# Fitting a nanobody to the tail of a UPF0235 protein

A valine ends the target chain, offering a greasy side chain beside a patch of helix and exposed strand. The target is UPF0235 protein ENI85_08465 from a Deltaproteobacteria bacterium, and the binder is a nanobody.

Target sequence: MTTSSRRILSTRLTVKVVPGASRDEIAGWLEESLKIRVVAPPEKGKANSAVEKLLAGALGLSRRAVRVVSGATSQRKTLEISGLSLDEIRSKLAV

Starting nanobody: QVQLQESGGGLVQAGGSLRLSCAASGNAFINNAAGWYRQAPGKEREFVAAIYLGGVTMYADSVKGRFTISRDNAKNTVYLQMNSLKPEDTAVYYCASNKGKYWGQGTQVTVSS

Folding the sequences together gives this model.
Amino acid sequence: MTTSSRRILSTRLTVKVVPGASRDEIAGWLEESLKIRVVAPPEKGKANSAVEKLLAGALGLSRRAVRVVSGATSQRKTLEISGLSLDEIRSKLAV
Amino acid sequence: QVQLQESGGGLVQAGGSLRLSCAASGNAFINNAAGWYRQAPGKEREFVAAIYLGGVTMYADSVKGRFTISRDNAKNTVYLQMNSLKPEDTAVYYCASNKGKYWGQGTQVTVSS
């Protein structure tokens, strides 16, 4: 019998965010951190919301599945991603 | 069965432009990231560009600002617009999807000085 886990995985991912960019972009990996550019400006949580929306869309997850949990006012942020392991996240962002 | 076919390669002068196309049979791109790789003679294949669900893109540093990836879902086709071409861009360009599960035969791009 195969073991099937329906529990929600909670994966923490470090990102480096550049707000106010000319376009939304995944800029690549730096070791374990994902570099991301967003058009949204840095203030009032707009960049955080843009990063959550961008990554949820790229991973095929609901918006509620991606949340900034640390570094809300910093370029370096920690996201909590529900439903995917780190390996699955890396696989979905690979071509 | 999914098949990817690249087209649009050729010989171009340095500073010129080419547009590569990658047409898929079936729905290879609908729920998958798509991308382009290239391989020059004697070198390992290298990543060029990707487009993800929702339209987010990723580019290798060597092509940023010069290349643009896009897709047309109605035509099930992914494009690579290559501007300001350099001799260093000479390679066979491959279209890929789903971590290389679906892979094209490649199209040659040759940039002369």

Nothing here is measured: every structure and every effect on binding comes from a prediction model. Numbering runs sequentially along each chain, not by an antibody scheme.

At the start, the binder's framework Y37 and CDR2 A50 meet that terminal valine, target V95, while the rest of CDR2 spans the strand and helices. Each variant is built from, and compared with, the best design so far, called the parent. Substitutions are always in the binder.

## 1. Y52->I

Y52 rests against target I26, A58 and L93 and hydrogen-bonds to the L93 backbone. With isoleucine, predicted association is strongly disfavored relative to the parent. The model finds no reliable pose, probably because a short, branched side chain cannot span the surface that the ring covers.

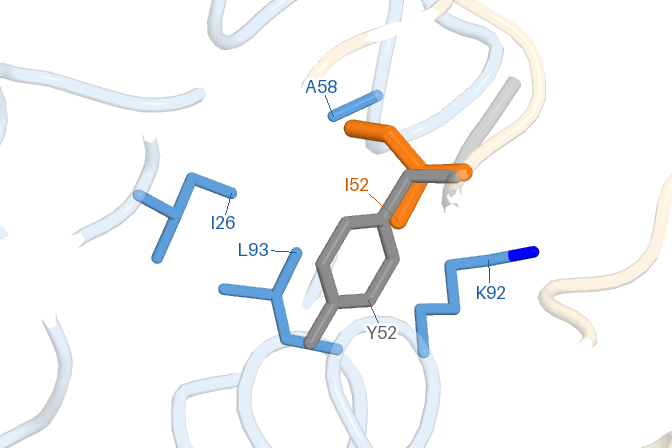
Y52->I near target I26, A58 and L93, with the old side chain gray, the new one orange and target residues blue. Each close-up shows one of several predicted models, with close polar atoms joined by dashes; a bond that most other predictions lack is treated as absent in the text.

## 2. A33->L + Y52->F

A33, in CDR1, grazes target K92, A94 and V95, while Y52 lies against target I26, A58 and L93. The model estimates that the pair sharply diminishes binding. No dependable complex emerges. Leucine may crowd the target's tail, but this variant cannot separate the two substitutions.

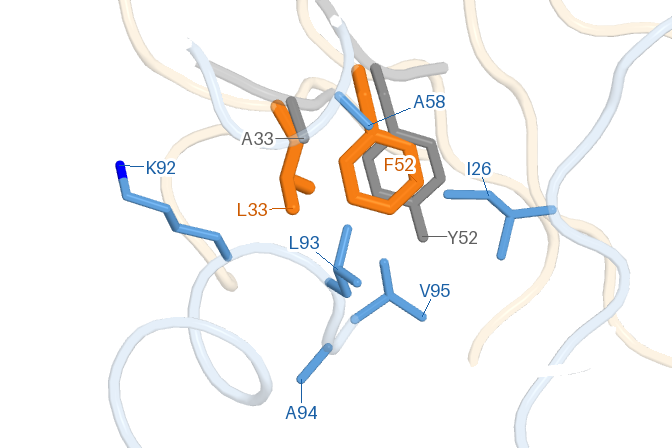
A33->L + Y52->F near target I26, A58 and K92 through V95.

## 3. Y59->I + G100->I

Y59 brushes target R23, E25 and I26, and G100, in CDR3, brushes target V95. Per the model, binding moves upward, and this variant becomes the parent. I59 only skims target I26 and I100 has no lasting contact, but binder N98 gains a hydrogen bond to the target K92 backbone. The benefit may be indirect, and neither substitution can claim it alone.

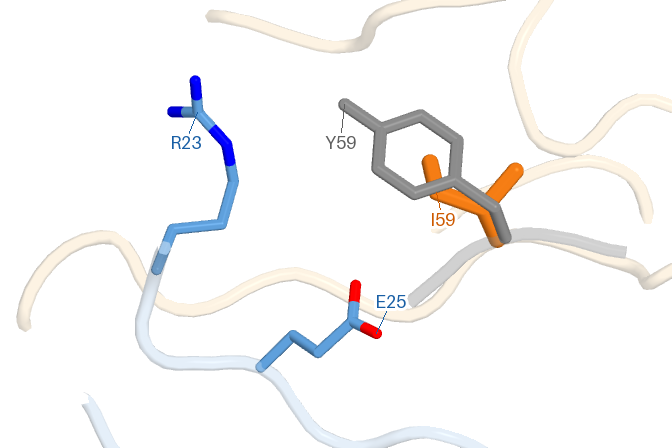
Y59->I beside target R23 and E25.

## 4. Y52->M + T57->A + K99->A

Y52 covers target I26, A58 and L93, T57 pairs backbone to backbone with target I26, and K99 now has no stable contact. Predicted affinity falls far below the parent's, with no convincing pose. Replacing the ring with flexible methionine is a plausible cause, though not an isolated one.

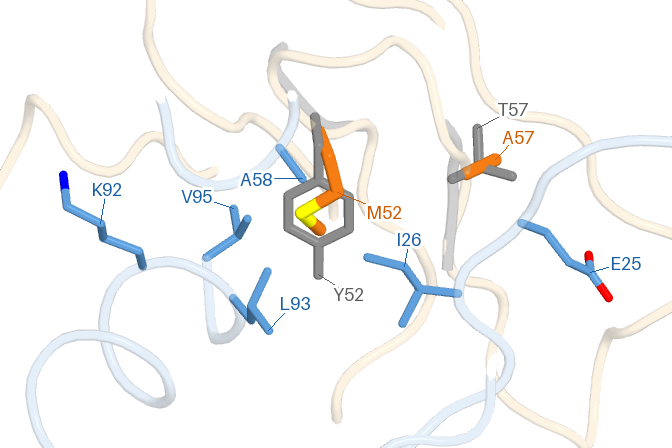
Y52->M + T57->A near target E25, I26, A58 and L93.

## 5. Y52->L + V56->E + M58->F

All three residues touch target I26. Y52 also reaches target A58 and L93, V56 reaches target E25 and L54, and M58 reaches target G28. Association is predicted to be heavily disfavored, and the model cannot settle on a pose. Besides losing the ring at 52, the binder brings a negative charge toward target E25, which may repel it.

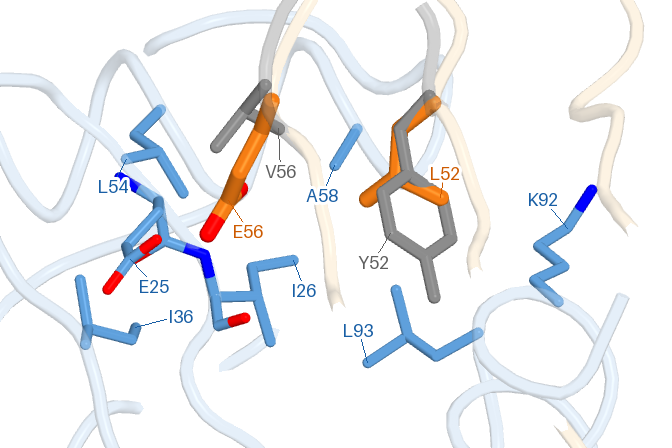
Y52->L + V56->E near target E25, I26, L54, A58 and L93.

## 6. G35->R + L53->W + T57->G

G35 lightly touches target V95, L53 leans on target A58, and T57 makes the backbone bond to target I26. The model estimates a steep loss of binding and offers no trustworthy pose. Either large side chain could obstruct docking, and glycine could loosen the paired strand.

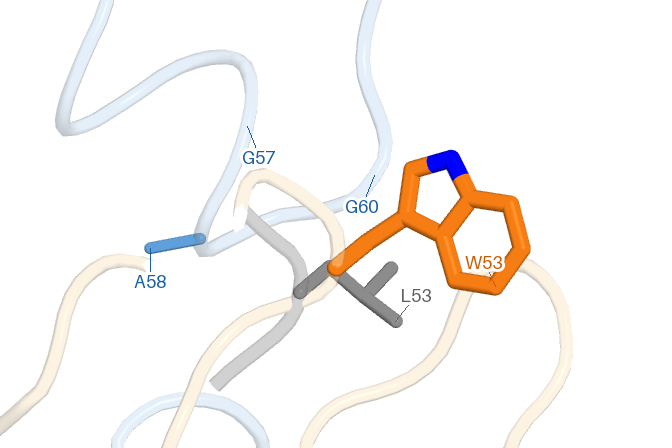
L53->W beside target G57, A58 and G60.

## 7. A33->F + Y52->W

A33 skims target K92 and V95, and Y52 sits against target I26, A58 and L93. Modelled binding moves far downward, leaving the placement uncertain. Tryptophan keeps position 52 aromatic, but two enlarged side chains may overfill the space around the target's tail.

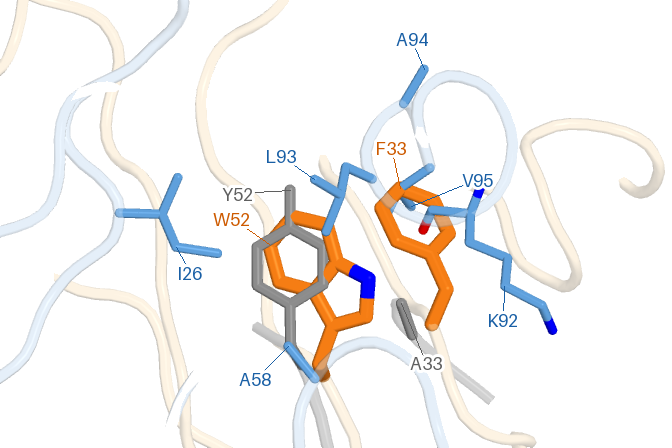
A33->F + Y52->W near target I26, A58 and K92 through V95.

## 8. A34->V + L53->S + V56->K

A34 grazes target V95, L53 contacts target A58, and V56 contacts target E25, I26 and L54. Predicted affinity roughly matches that of the parent, which is kept. The pose, however, changes. V34 still grazes V95 and S53 has no steady partner, while K56 lies against target E31 and forms a salt bridge with target E32. The tie therefore says little about whether these residues suit the original pose.

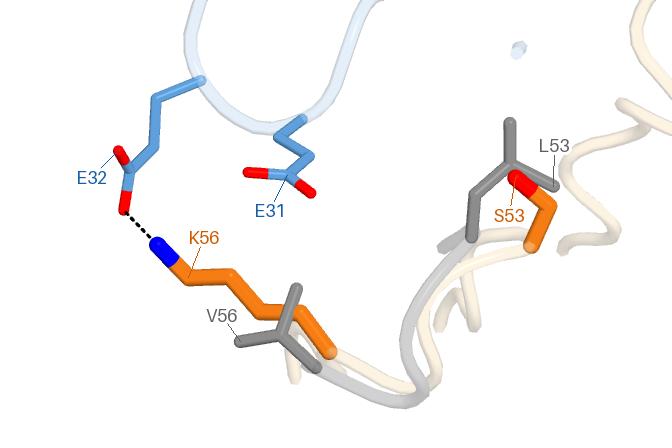
L53->S + V56->K with target E31 and E32.

## 9. A34->G + L53->M + M58->I

A34 brushes target V95, L53 rests on target A58, and M58 covers target I26 and G28. Predicted association is strongly disfavored, with no secure pose. Glycine may loosen CDR1, or branched isoleucine may fit the target strand poorly, but the causes cannot be separated.

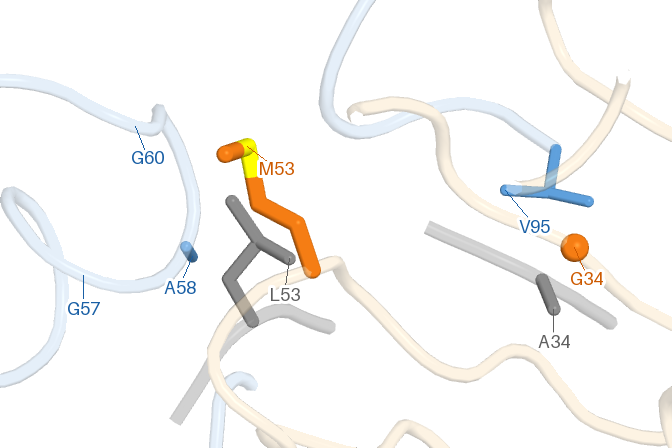
A34->G + L53->M near target G57, A58, G60 and V95.

## 10. A33->K

A33 makes only glancing contact with target K92 and V95. The model estimates that lysine greatly diminishes binding, and it cannot place the binder reliably. This substitution stands alone, and it suggests that a long, positive side chain fits badly beside target K92. Leucine and phenylalanine here also accompanied large predicted losses, so size may be the common problem.

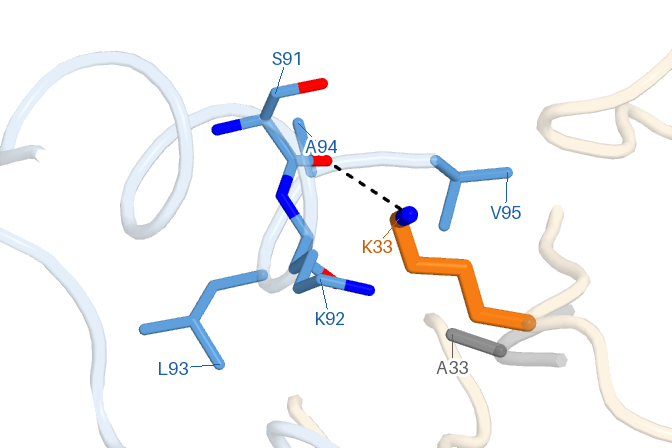
A33->K beside target S91 through V95.

## 11. L53->V + A96->G

L53 lies against target A58, and A96 just reaches target V95. Per the model, binding moves downward. V53 merely skims target G57, A58 and G60, and G96 has no lasting contact. Shortening both side chains probably gives up nonpolar contact.

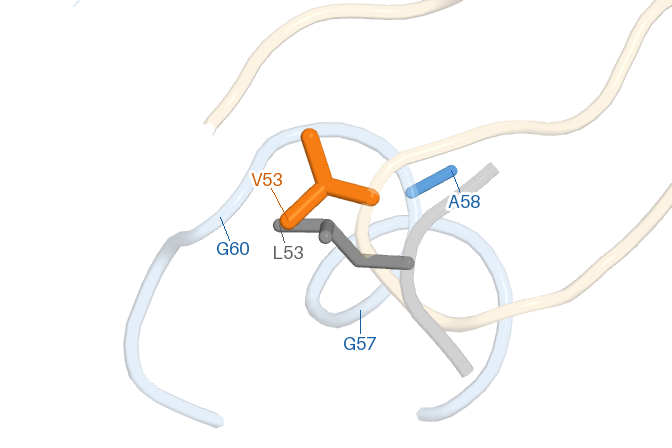
L53->V beside target G57, A58 and G60.

## 12. A34->L + Y52->M + K101->L

A34 grazes target V95, Y52 covers target I26, A58 and L93, and K101 has no steady partner. Predicted affinity drops far below the parent's, and no credible pose appears. Loss of the ring is again a suspect, although the other substitutions may contribute.

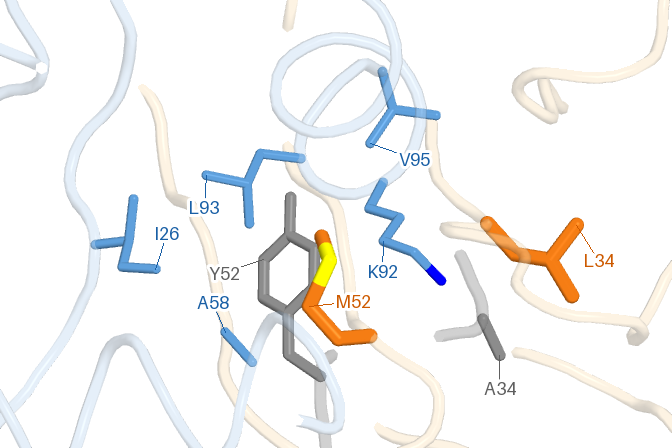
A34->L + Y52->M near target I26, A58, L93 and V95.

## 13. Y52->F + T57->S + K101->R

Y52 contacts target I26, A58 and L93 and bonds to the L93 backbone. T57 pairs with target I26, and K101 makes no stable contact. Predicted association is favored, making this the new parent.

F52 keeps the nonpolar contacts, S57 keeps the backbone pairing, and R101 stays clear of the target. The tyrosine's hydrogen bond is gone, as is the one from binder N98. The contacts do not explain the gain, but the hydroxyl appears dispensable, which points to A33->L as the likelier problem in variant 2.

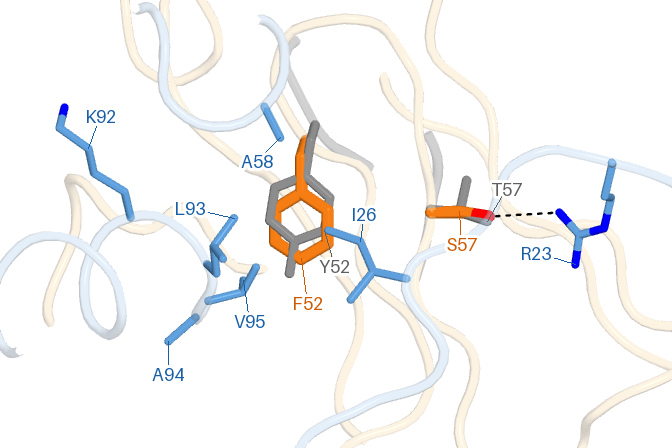
Y52->F + T57->S near target R23, I26, A58 and L93.

## 14. A33->P

A33 lightly touches target K92, A94 and V95. The model estimates that proline boosts binding, and it is carried forward. P33 nestles against target K92. Binder V56 trades target E25 for A58, and binder N98 bonds to the target S91 backbone. Proline plausibly adds contact and stiffens CDR1 without the reach of leucine, phenylalanine or lysine.

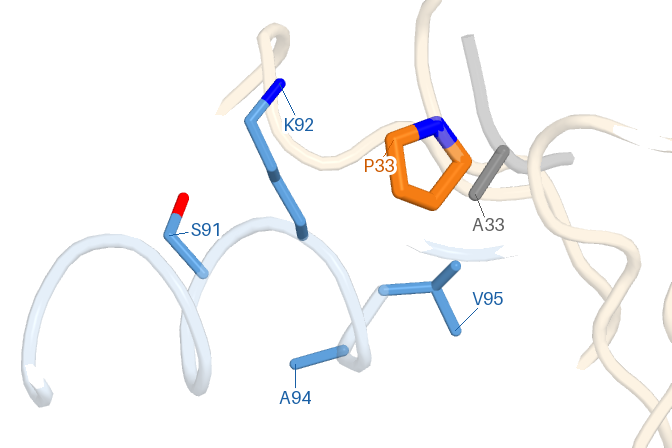
A33->P beside target S91, K92, A94 and V95.

## 15. A50->S + F52->L + L53->R

A50 touches target V95, F52 covers target I26, A58 and L93, and L53 leans on target A58. Modelled binding moves sharply downward, with no dependable pose. Removing the ring and making two nonpolar contacts polar could each be costly.

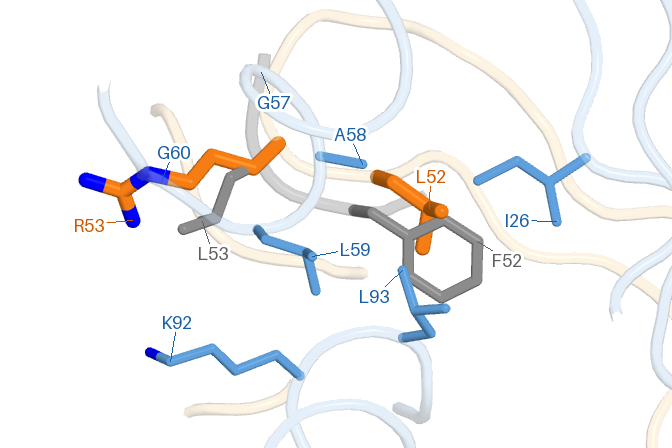
F52->L + L53->R near target I26, G57, A58 and L93.

## 16. S57->A

S57 pairs its backbone with that of target I26. Predicted affinity is about equal to the parent's, so serine stays. A57 makes the same hydrogen bond, as expected for an interaction that uses no side-chain atoms.

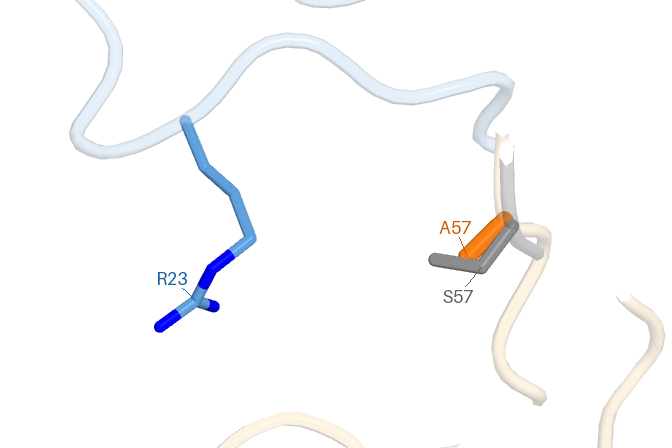
S57->A near target R23.

## 17. I30->S + G55->D + S57->A

Neither I30 nor G55 holds a steady contact, and S57 pairs with target I26. Predicted association is favored, and this variant becomes the parent.

S30 and D55 also stay off the target, and A57 keeps the pairing. Binder F52 gains contact with target A94, binder V56 with target G57, and binder I59 with target E25. Binder P33 loses its close fit to target K92, and binder K64 loses its salt bridge to target E25. Since S57->A alone was neutral, the other substitutions may help by subtly reshaping the loops.

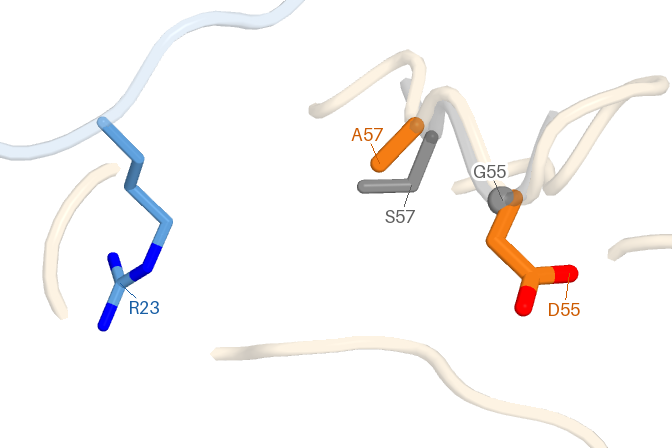
G55->D + S57->A near target R23.

## 18. A50->S

A50 sits against target V95. The model estimates that serine greatly diminishes binding. S50 still touches V95, but binder Y37 and F47 lose their packing against it, and binder F52 loses target A94. Binder M58 picks up target A27. A single hydroxyl seems enough to disturb the nonpolar seat for the terminal valine.

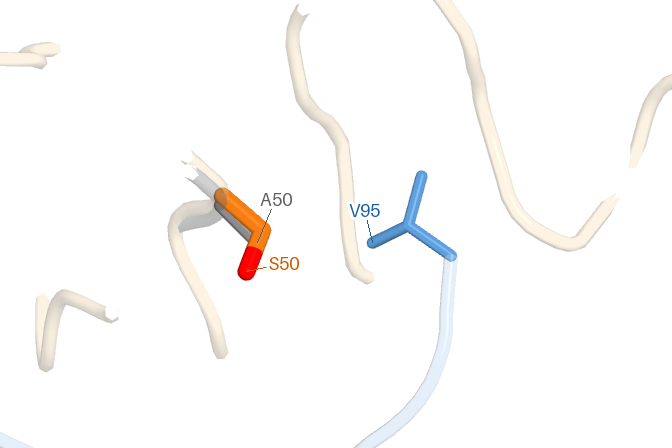
A50->S beside target V95.

## 19. G35->E

G35 only brushes target V95. Per the model, binding moves far downward, and no reliable pose remains. Glycine probably leaves room for the valine, whereas glutamate adds bulk and charge. Arginine here also accompanied a large predicted loss, consistent with crowding.

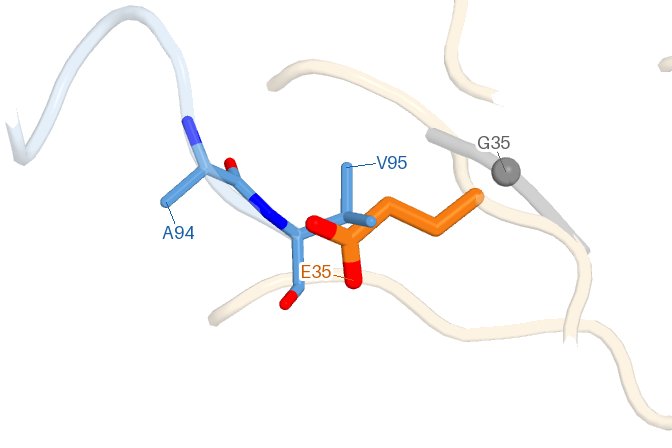
G35->E beside target A94 and V95.

## What the target wants

The best design is variant 17, predicted to bind far better than the start, with a confidently modelled interface. It carries I30->S + A33->P + Y52->F + G55->D + T57->A + Y59->I + G100->I + K101->R.

Final nanobody: QVQLQESGGGLVQAGGSLRLSCAASGNAFSNNPAGWYRQAPGKEREFVAAIFLGDVAMIADSVKGRFTISRDNAKNTVYLQMNSLKPEDTAVYYCASNKIRYWGQGTQVTVSS

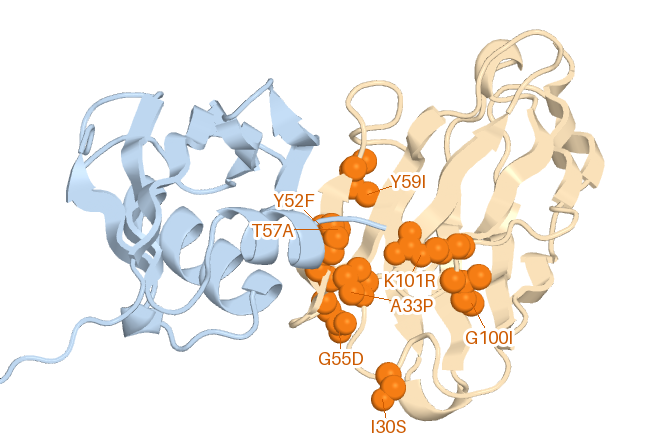
The final complex, with the target pale blue, the binder pale orange and side chains that differ from the start as orange spheres.

The predictions favor a snug, nonpolar seat for target V95, built from binder Y37, F47 and A50, with Y37 also bonding to the valine's backbone. They favor glycine at binder position 35 and a compact residue, preferably proline, at 33.

Across target I26, A58, L93 and A94, they favor a phenylalanine-sized ring at binder position 52, supported by nonpolar L53, V56 and M58. Binder positions 57 and 59 bond to target I26 through the backbone, and alanine or serine serves at 57. At the rim, binder D61 forms salt bridges with target K35 and R37, though no variant tests their value.

The changes to avoid, on these predictions, are loss of the ring at binder position 52, a hydroxyl at 50, and long or charged side chains at 33 and 35.